# Substitutions in a minibinder for an ImmA/IrrE family metallo-endopeptidase

Our target was an ImmA/IrrE family metallo-endopeptidase from an Aerophobetes bacterium.

Target sequence: MNLKDLDAILKKVTSRFRIVYIDFNCPEFAPYRKRKIGGIVRFDERAIYFHRGLSEKEEKLTWLHEILSIYYYEEGILRHDDEIEKEARKLYDQLEVRSILKKYIDNLT

Starting binder: SEEERREAFRKKLVRKLYEIIEFLKYNPDASEEEIREMGDEVEDDLVEEFDASEDELREIKVLIEEYILKGR

Folding the sequences together gives this model.
């Protein structure tokens, strides 16, 4: 995935999915928290939930993971979660990727 | 066309598999029987929507066993 594709994917996803920050220690999200999951897509709700307690790095990595998951879901491409995580970590290493993510994250607040 | 049908079938199958994967993130203790039942529901849905062939049903079973069950 390249920077041009990332920005287009982010634009598409953020226009179609609700972005919700919630404390995953609450009872409804506790099963995710037990597994140290900091982000989850609920396709039936068209929502992405992020744990409110994520660090800046964790937040960006989690955004990349969930955005890639939605991308592969919509394209009908089956990818393991660990493969998506590896791809997210590789993208995160690029300064331009972090800058694009900051733009989208800051626009929500 | 048959190519369009096959692409639509594959896309729907993959999306249903992602939905199972998301369910398992919340329910990590789901039994193998529960997961196979979810796979049977996928099969039933794809038979209804696409008139899925025996070969296509075998593909679904392989993905449930190898990708979902073994990928845990």

All the structures and binding outcomes here were predicted by computation, not measured.

## Arg15→Gln and Glu22→Ser

Carrying Arg15→Gln and Glu22→Ser, the binder was predicted to improve on the starting design, our initial baseline. Gln15 kept arginine's hydrogen bond to the backbone of target Tyr73 but let go of target Glu74, which binder Lys11 picked up. Ser22 traded packing on target Phe43 for a hydrogen bond to the backbone of target Val41, so a short polar side chain may suit that strand. We carried both forward.

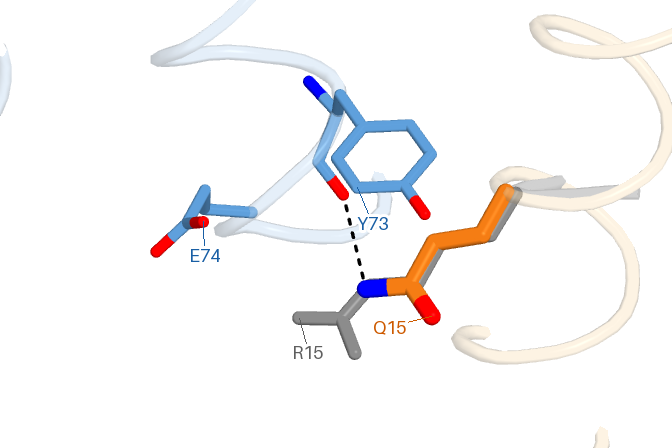
Arg15→Gln beside target Tyr73 and Glu74, with the old side chain gray, the new one orange and target residues blue. Here and below, any dashes link polar atoms that lie close in one sampled model; some don't hold up in repeat predictions, and the text doesn't count them.

## Tyr26→Met and Arg58→Glu

Tyr26→Met with Arg58→Glu was predicted to reduce affinity relative to the baseline. Tyr26 had packed on target Pro31 and Tyr32 and hydrogen-bonded to the backbone of target Glu28. Methionine, with no ring or hydroxyl, kept only Tyr32. Position 58 had no steady contact either way, though its charge reversal could have mattered. We kept neither.

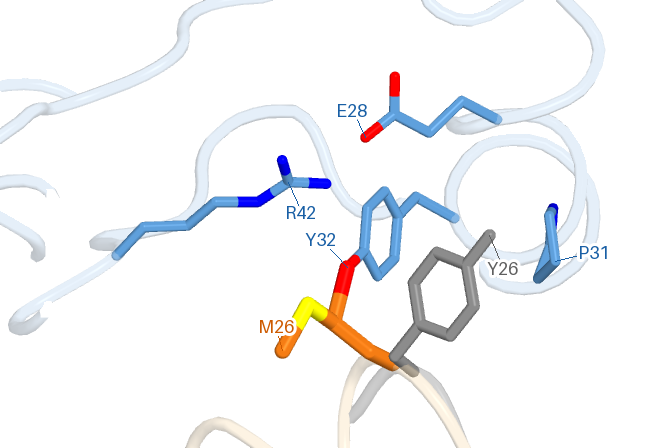
Tyr26→Met with target Glu28, Pro31, Tyr32 and Arg42.

## Lys11→Thr and Lys25→Leu

For Lys11→Thr with Lys25→Leu, the prediction was a binder likely far looser than the baseline. Leucine could not maintain Lys25's salt bridge to target Asp81, and it lost target Ile37 too. The shorter Thr11 dropped the hydrogen bond to the backbone of target Glu74. Either loss could have hurt, and the baseline stood.

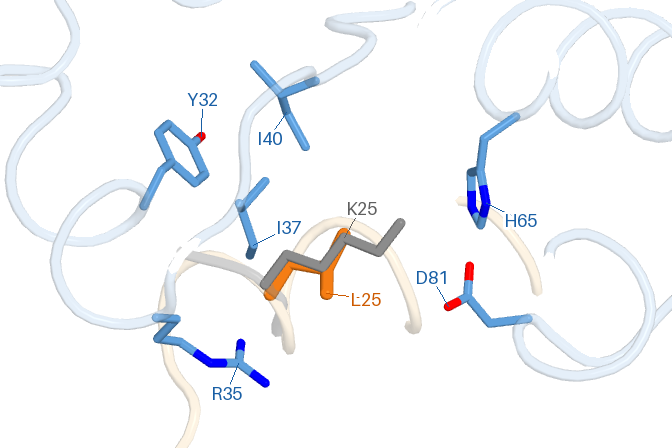
Lys25→Leu among target Arg35, Ile37, Ile40 and Asp81.

## Tyr18→Trp and Leu24→Glu

One would expect the mutant with Tyr18→Trp and Leu24→Glu to bind much more weakly than the baseline. Tyr18 had hydrogen-bonded to the backbone of target Ile77 and Arg79. The bulkier tryptophan lost those bonds and target Leu78, reaching target Ser69 and Ile84 instead. Glu24 lost the main-chain bond to target Arg35. This site may need tyrosine's hydroxyl more than a larger ring, and we dropped the pair.

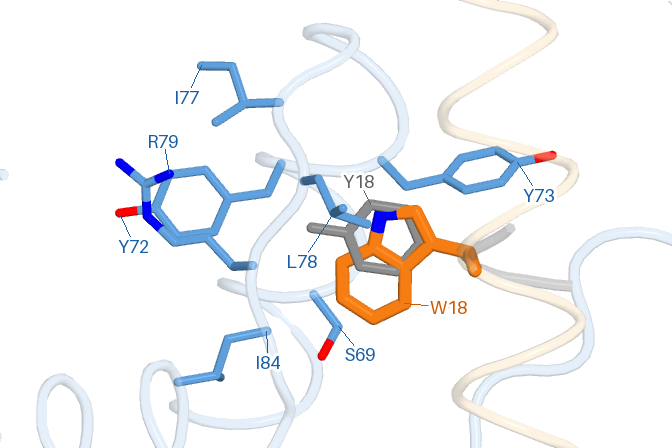
Tyr18→Trp among target Ser69, Tyr72, Tyr73, Ile77, Leu78, Arg79 and Ile84.

## Lys11→Met and Tyr26→Gln

With Lys11→Met and Tyr26→Gln, predicted binding fell far below the baseline. Lacking lysine's amino group, Met11 only grazed target residues 74 to 76. Gln26 hydrogen-bonded to target Tyr32 but lost target Glu28 and Pro31. The new bond apparently could not offset the losses, so the baseline remained.

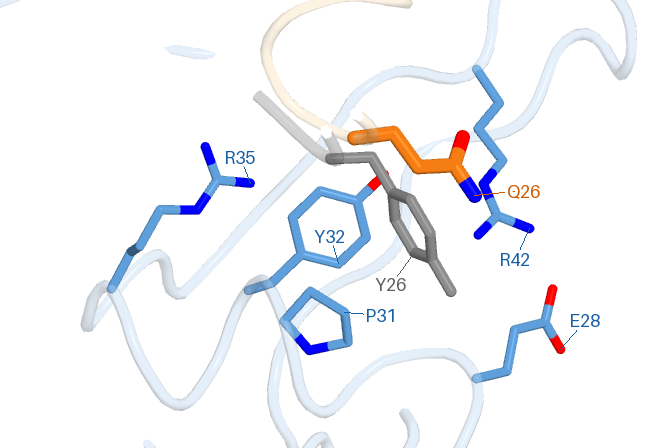
Tyr26→Gln near target Glu28, Pro31 and Tyr32.

## Tyr26→His and Tyr67→Gly

Tyr26→His with Tyr67→Gly was predicted to reduce affinity sharply against the baseline. His26 still touched target Glu28 and Tyr32. But Tyr67, on the binder's third helix, had covered target Leu78, Arg79 and His80, and glycine held none of them. Glycine also tends to destabilize helices, making it the likelier culprit. Neither was retained.

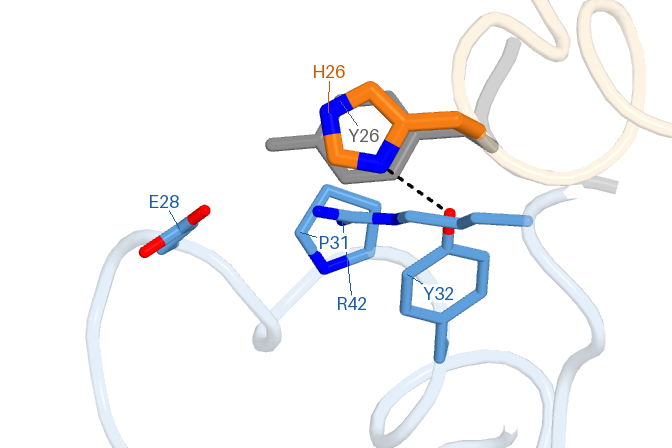
Tyr26→His beside target Glu28, Pro31 and Tyr32.

## Tyr26→Leu and Tyr67→Phe

The forecast for Tyr26→Leu with Tyr67→Phe was a much looser binder than the baseline. Phe67 preserved the packing but lost the hydrogen bond to the backbone of target Arg79, while Leu26 held only target Tyr32. Both tyrosine hydroxyls had gone at once, so we could not separate their effects. We set the mutant aside.

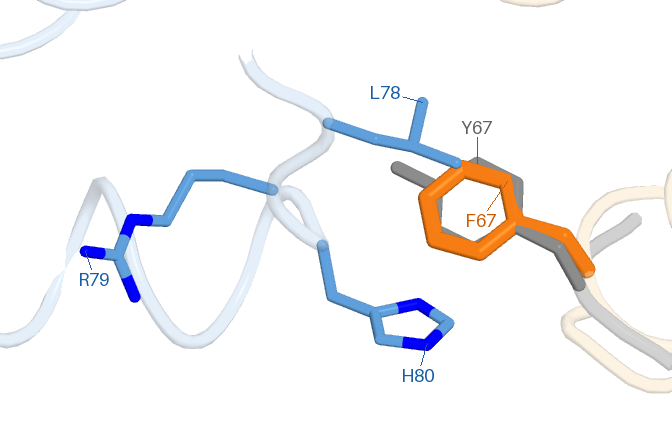
Tyr67→Phe against target Leu78, Arg79 and His80.

## Lys25→Arg and Tyr26→Phe

We would expect Lys25→Arg with Tyr26→Phe to bind far more weakly than the baseline. Arg25 kept the positive charge yet lost the salt bridge to target Asp81, bonding to the backbone of target Gly39 instead. Phe26 left target Tyr32, and the binder's main-chain bonds to target Arg35 disappeared. Even conservative swaps seemed to disturb this patch, and neither stayed.

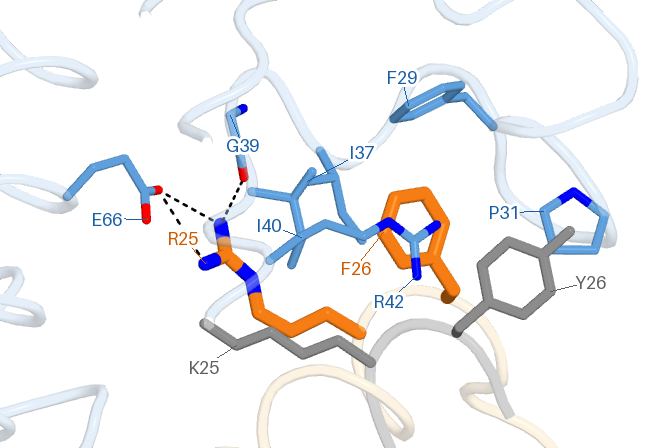
Lys25→Arg and Tyr26→Phe near target Phe29, Pro31, Ile37, Gly39 and Ile40.

## Arg10→Tyr and Lys61→Arg

Carrying Arg10→Tyr and Lys61→Arg, the binder improved on the baseline in predicted binding. Neither original residue had a steady target contact. Tyr10 merely brushed target Gly76 and Leu78, and Arg61 stayed off the interface, so the contacts did not really explain the gain. This mutant became the baseline.

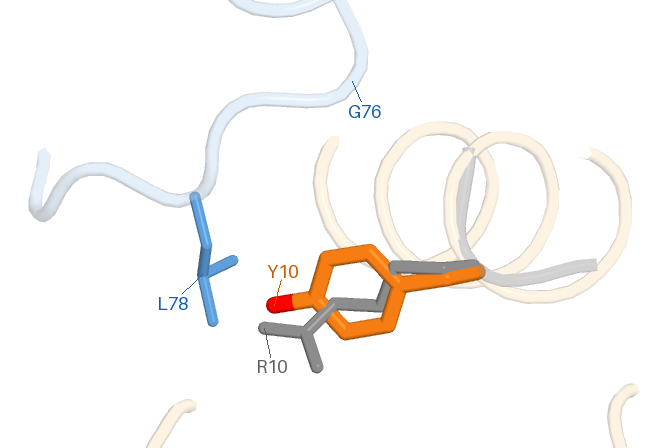
Arg10→Tyr near target Gly76 and Leu78.

## Tyr26→Met and Ser53→Thr

Tyr26→Met with Ser53→Thr was predicted to lower affinity compared with the baseline. This time Met26 packed on target Tyr32, Ile40 and Arg42, again giving up target Glu28 and Pro31. Position 53, in a binder loop, had no steady contact before or after. The new packing was apparently not enough here, and we kept the baseline.

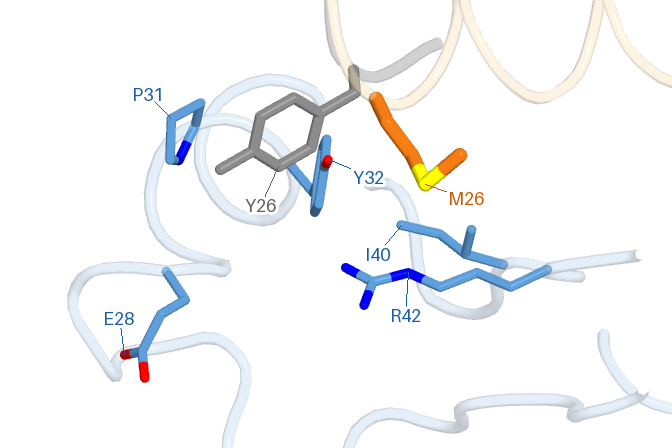
Tyr26→Met with target Glu28, Pro31, Tyr32, Ile40 and Arg42.

## Glu19→Asn and Leu24→Phe

For Glu19→Asn with Leu24→Phe, the model pointed to a looser binder than the baseline. Glu19 had packed on target Phe43 and Tyr73 and hydrogen-bonded to the latter, whereas the shorter asparagine hardly reached either. Phe24 kept the main-chain bond to target Arg35, which made position 19 the likelier cause. Both were discarded.

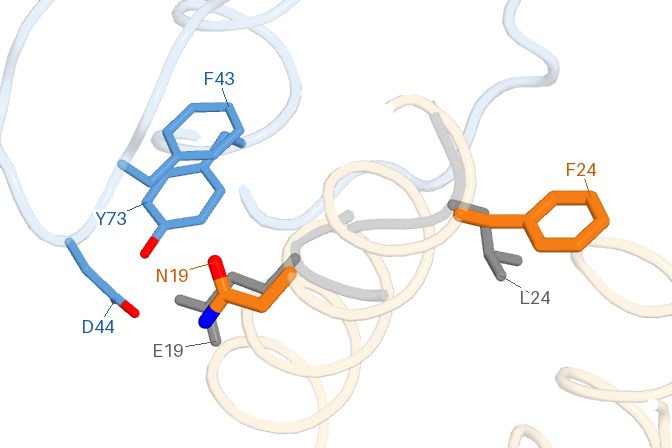
Glu19→Asn and Leu24→Phe with target Phe43, Asp44 and Tyr73.

## Gln15→Arg, Ser22→Ala and Tyr67→Leu

One would expect Gln15→Arg, Ser22→Ala and Tyr67→Leu together to bind much more weakly than the baseline. Arg15 regained target Glu74, but Ala22 had no hydroxyl to bond with target Val41. Leu67 lost steady contact with the target loop, suggesting that hydrophobicity alone was insufficient there. None went forward.

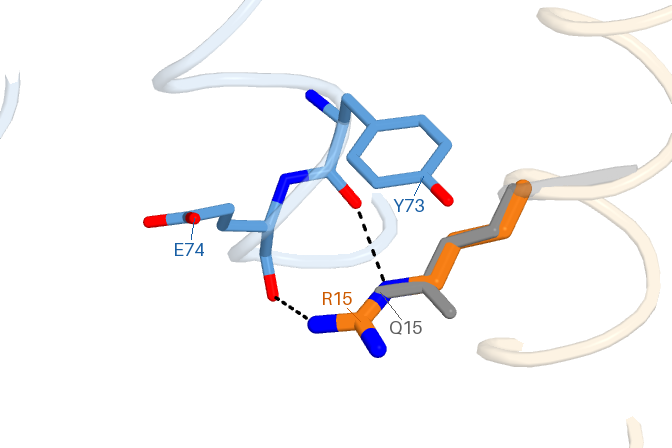
Gln15→Arg beside target Tyr73 and Glu74.

## Leu17→Tyr and Glu19→Gln

With Leu17→Tyr and Glu19→Gln, the binder was greatly impaired in predicted binding relative to the baseline. Tyr17 stayed on target Leu78 and gained a hydrogen bond to the backbone of target Arg79, but binder Tyr67 lost its own. Gln19 scarcely touched target Tyr73 despite matching glutamate's length, hinting that the carboxylate mattered. The baseline held.

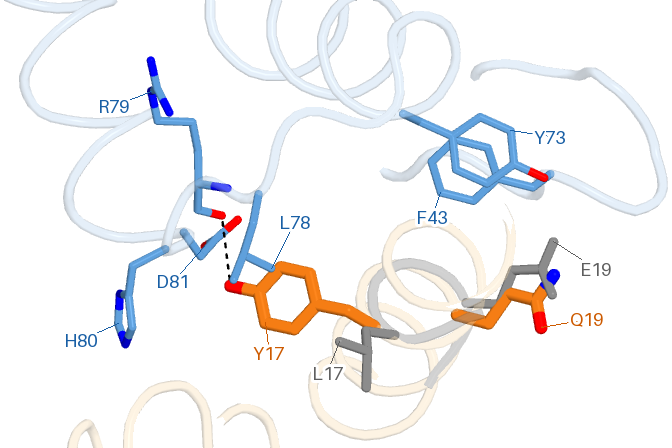
Leu17→Tyr and Glu19→Gln near target Phe43, Tyr73, Leu78 and Arg79.

## Gln15→Met and Tyr67→Thr

Gln15→Met with Tyr67→Thr was predicted to cut affinity far below the baseline. The mutant had no reliable modelled pose, so we could not read its contacts. Losing the amide that bonded to target Tyr73 and the ring that covered target Leu78 was a plausible cause. We kept neither.

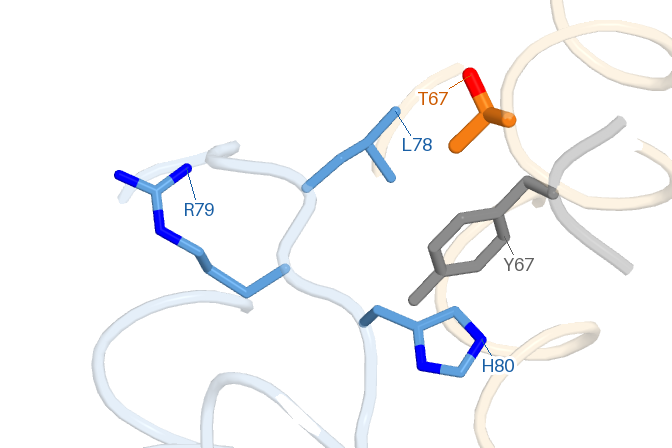
Tyr67→Thr with target Leu78, Arg79 and His80.

## Tyr26→Met, Ala30→Leu and Gly71→Pro

The prediction for Tyr26→Met, Ala30→Leu and Gly71→Pro was a binder likely tighter than the baseline. Met26 packed on target Tyr32, Ile40 and Arg42, as it had in a weaker mutant, and neither loop substitution made steady contact. However, the binder's terminal Arg72 now packed on target His80 and formed a salt bridge with target Glu83. Proline may have stiffened the tail into place, though no mutant isolated that effect. All three entered the baseline.

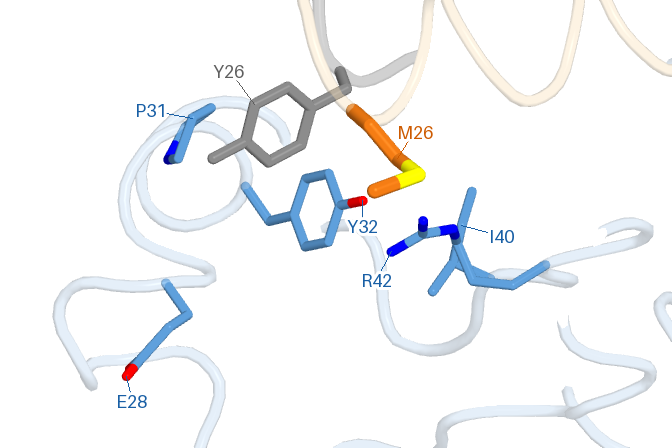
Tyr26→Met among target Glu28, Pro31, Tyr32, Ile40 and Arg42.

## Tyr18→Arg and Arg72→Lys

We would expect Tyr18→Arg with Arg72→Lys to bind far more weakly than the baseline. No trustworthy pose emerged. Tyr18 had sat among target Phe43, Tyr72, Tyr73 and Leu78, probably an awkward place for a charge. Lysine may also have been a poorer partner for target Asp82 and Glu83. We dropped both.

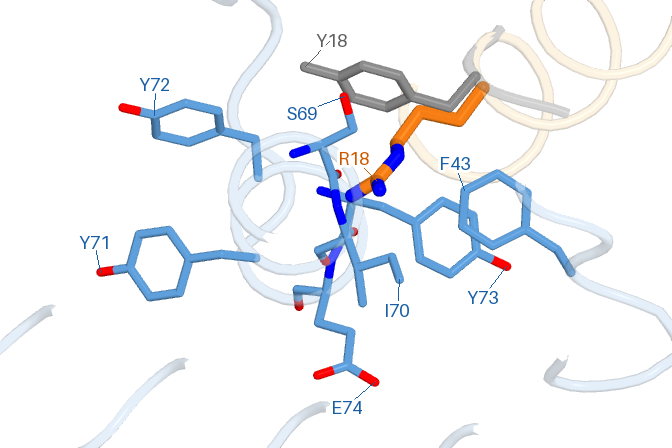
Tyr18→Arg, laid onto the baseline's pose, near target Phe43, Tyr72 and Tyr73.

## Ile20→Val and Met26→Leu

Carrying Ile20→Val and Met26→Leu, the binder was about unchanged from the baseline in predicted binding. Leu26 reproduced methionine's packing on target Tyr32, Ile40 and Arg42, and position 20 remained off the interface. Either nonpolar side chain seemed to serve at 26 in this background. With no clear gain, the baseline stayed.

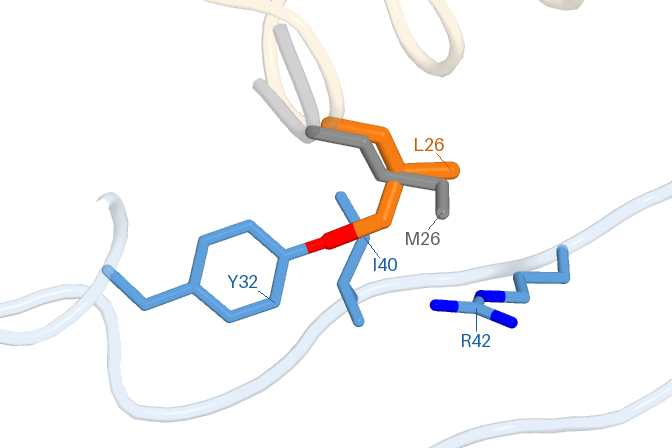
Met26→Leu against target Tyr32, Ile40 and Arg42.

## Ser22→Met, Tyr67→Met and Arg72→Asn

Ser22→Met, Tyr67→Met and Arg72→Asn together were predicted to reduce affinity greatly from the baseline. Met22 packed on target Phe43 but lost the bond to target Val41, and Met67 lost target Arg79. The neutral Asn72 gave up the salt bridges to target Asp82 and Glu83. Each loss may have contributed, and none of the substitutions was kept.

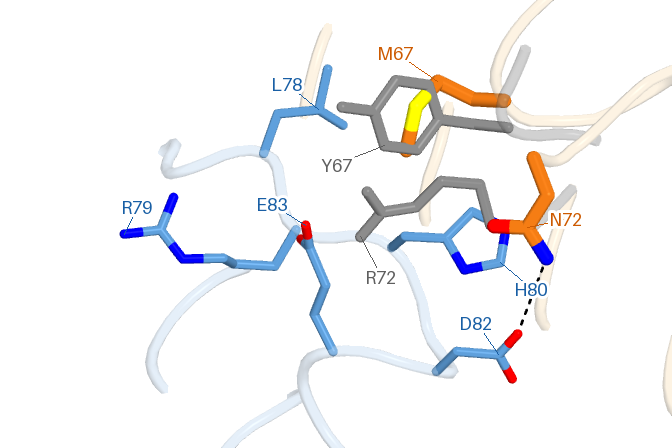
Tyr67→Met and Arg72→Asn with target Leu78, Arg79, His80, Asp82 and Glu83.

## Tyr10→Arg, Gln15→Met and Tyr67→Arg

For Tyr10→Arg, Gln15→Met and Tyr67→Arg, the forecast was a far looser binder than the baseline. The pose was too uncertain to interpret. As in the earlier Met15 mutant, both the amide at target Tyr73 and the ring at target Leu78 were gone, so we could not blame either alone. The baseline stood.

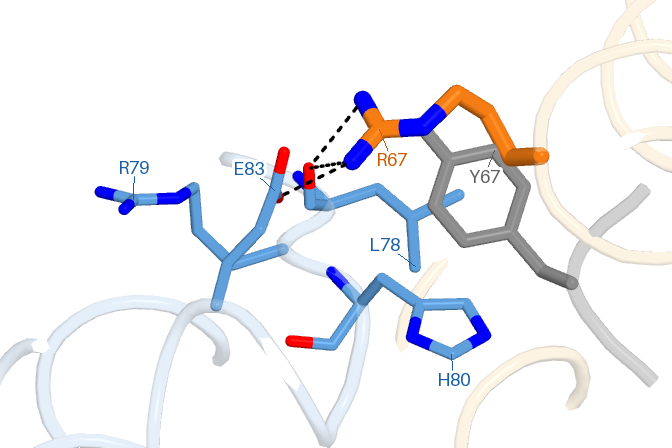
Tyr67→Arg near target Leu78, Arg79, His80 and Glu83.

## The final design and what this target wants

The best design carried Arg10→Tyr, Arg15→Gln, Glu22→Ser, Tyr26→Met, Ala30→Leu, Lys61→Arg and Gly71→Pro. It had a confidently modelled interface and was predicted to bind far better than the start.

Final binder: SEEERREAFYKKLVQKLYEIISFLKMNPDLSEEEIREMGDEVEDDLVEEFDASEDELREIRVLIEEYILKPR

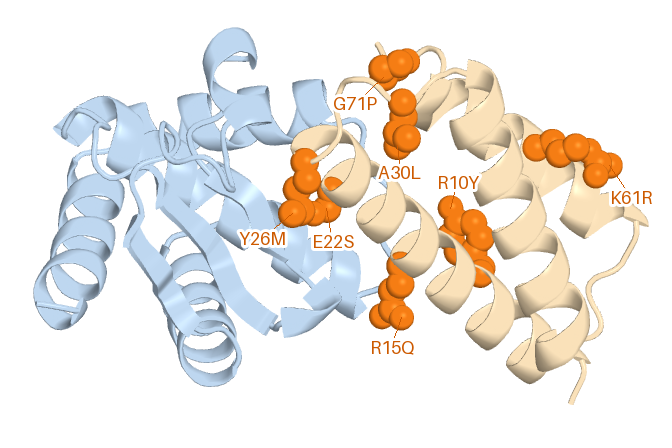
The final complex, with the target pale blue, the binder pale orange and side chains that differ from the start as orange spheres.

Because substitutions came in groups, every preference at a single position was an inference. The predictions favored nonpolar cover for target Leu78, supplied by binder Val14, Leu17, Tyr18, Leu63 and Tyr67. Tyr18 also bonded to that loop's backbone, and every mutant replacing it or Tyr67 fared much worse.

Along the binder's first helix, they favored polar side chains of the appropriate reach: Lys11 for the backbone of target Glu74, Gln15 and Glu19 for target Tyr73, and Ser22 for the backbone of target Val41. Binder position 26 depended on context, with methionine or leucine serving in the final background. The target's acidic residues were best met by binder Lys25 at Asp81 and binder Arg72, following Pro71, at Asp82 and Glu83.

The predictions argued against replacing the binder's tyrosines at 18 and 67, removing the hydrogen-bonding groups at 11, 15 and 22 or the charges at 19, 25 and 72, and assuming that lysine and arginine were interchangeable at this interface.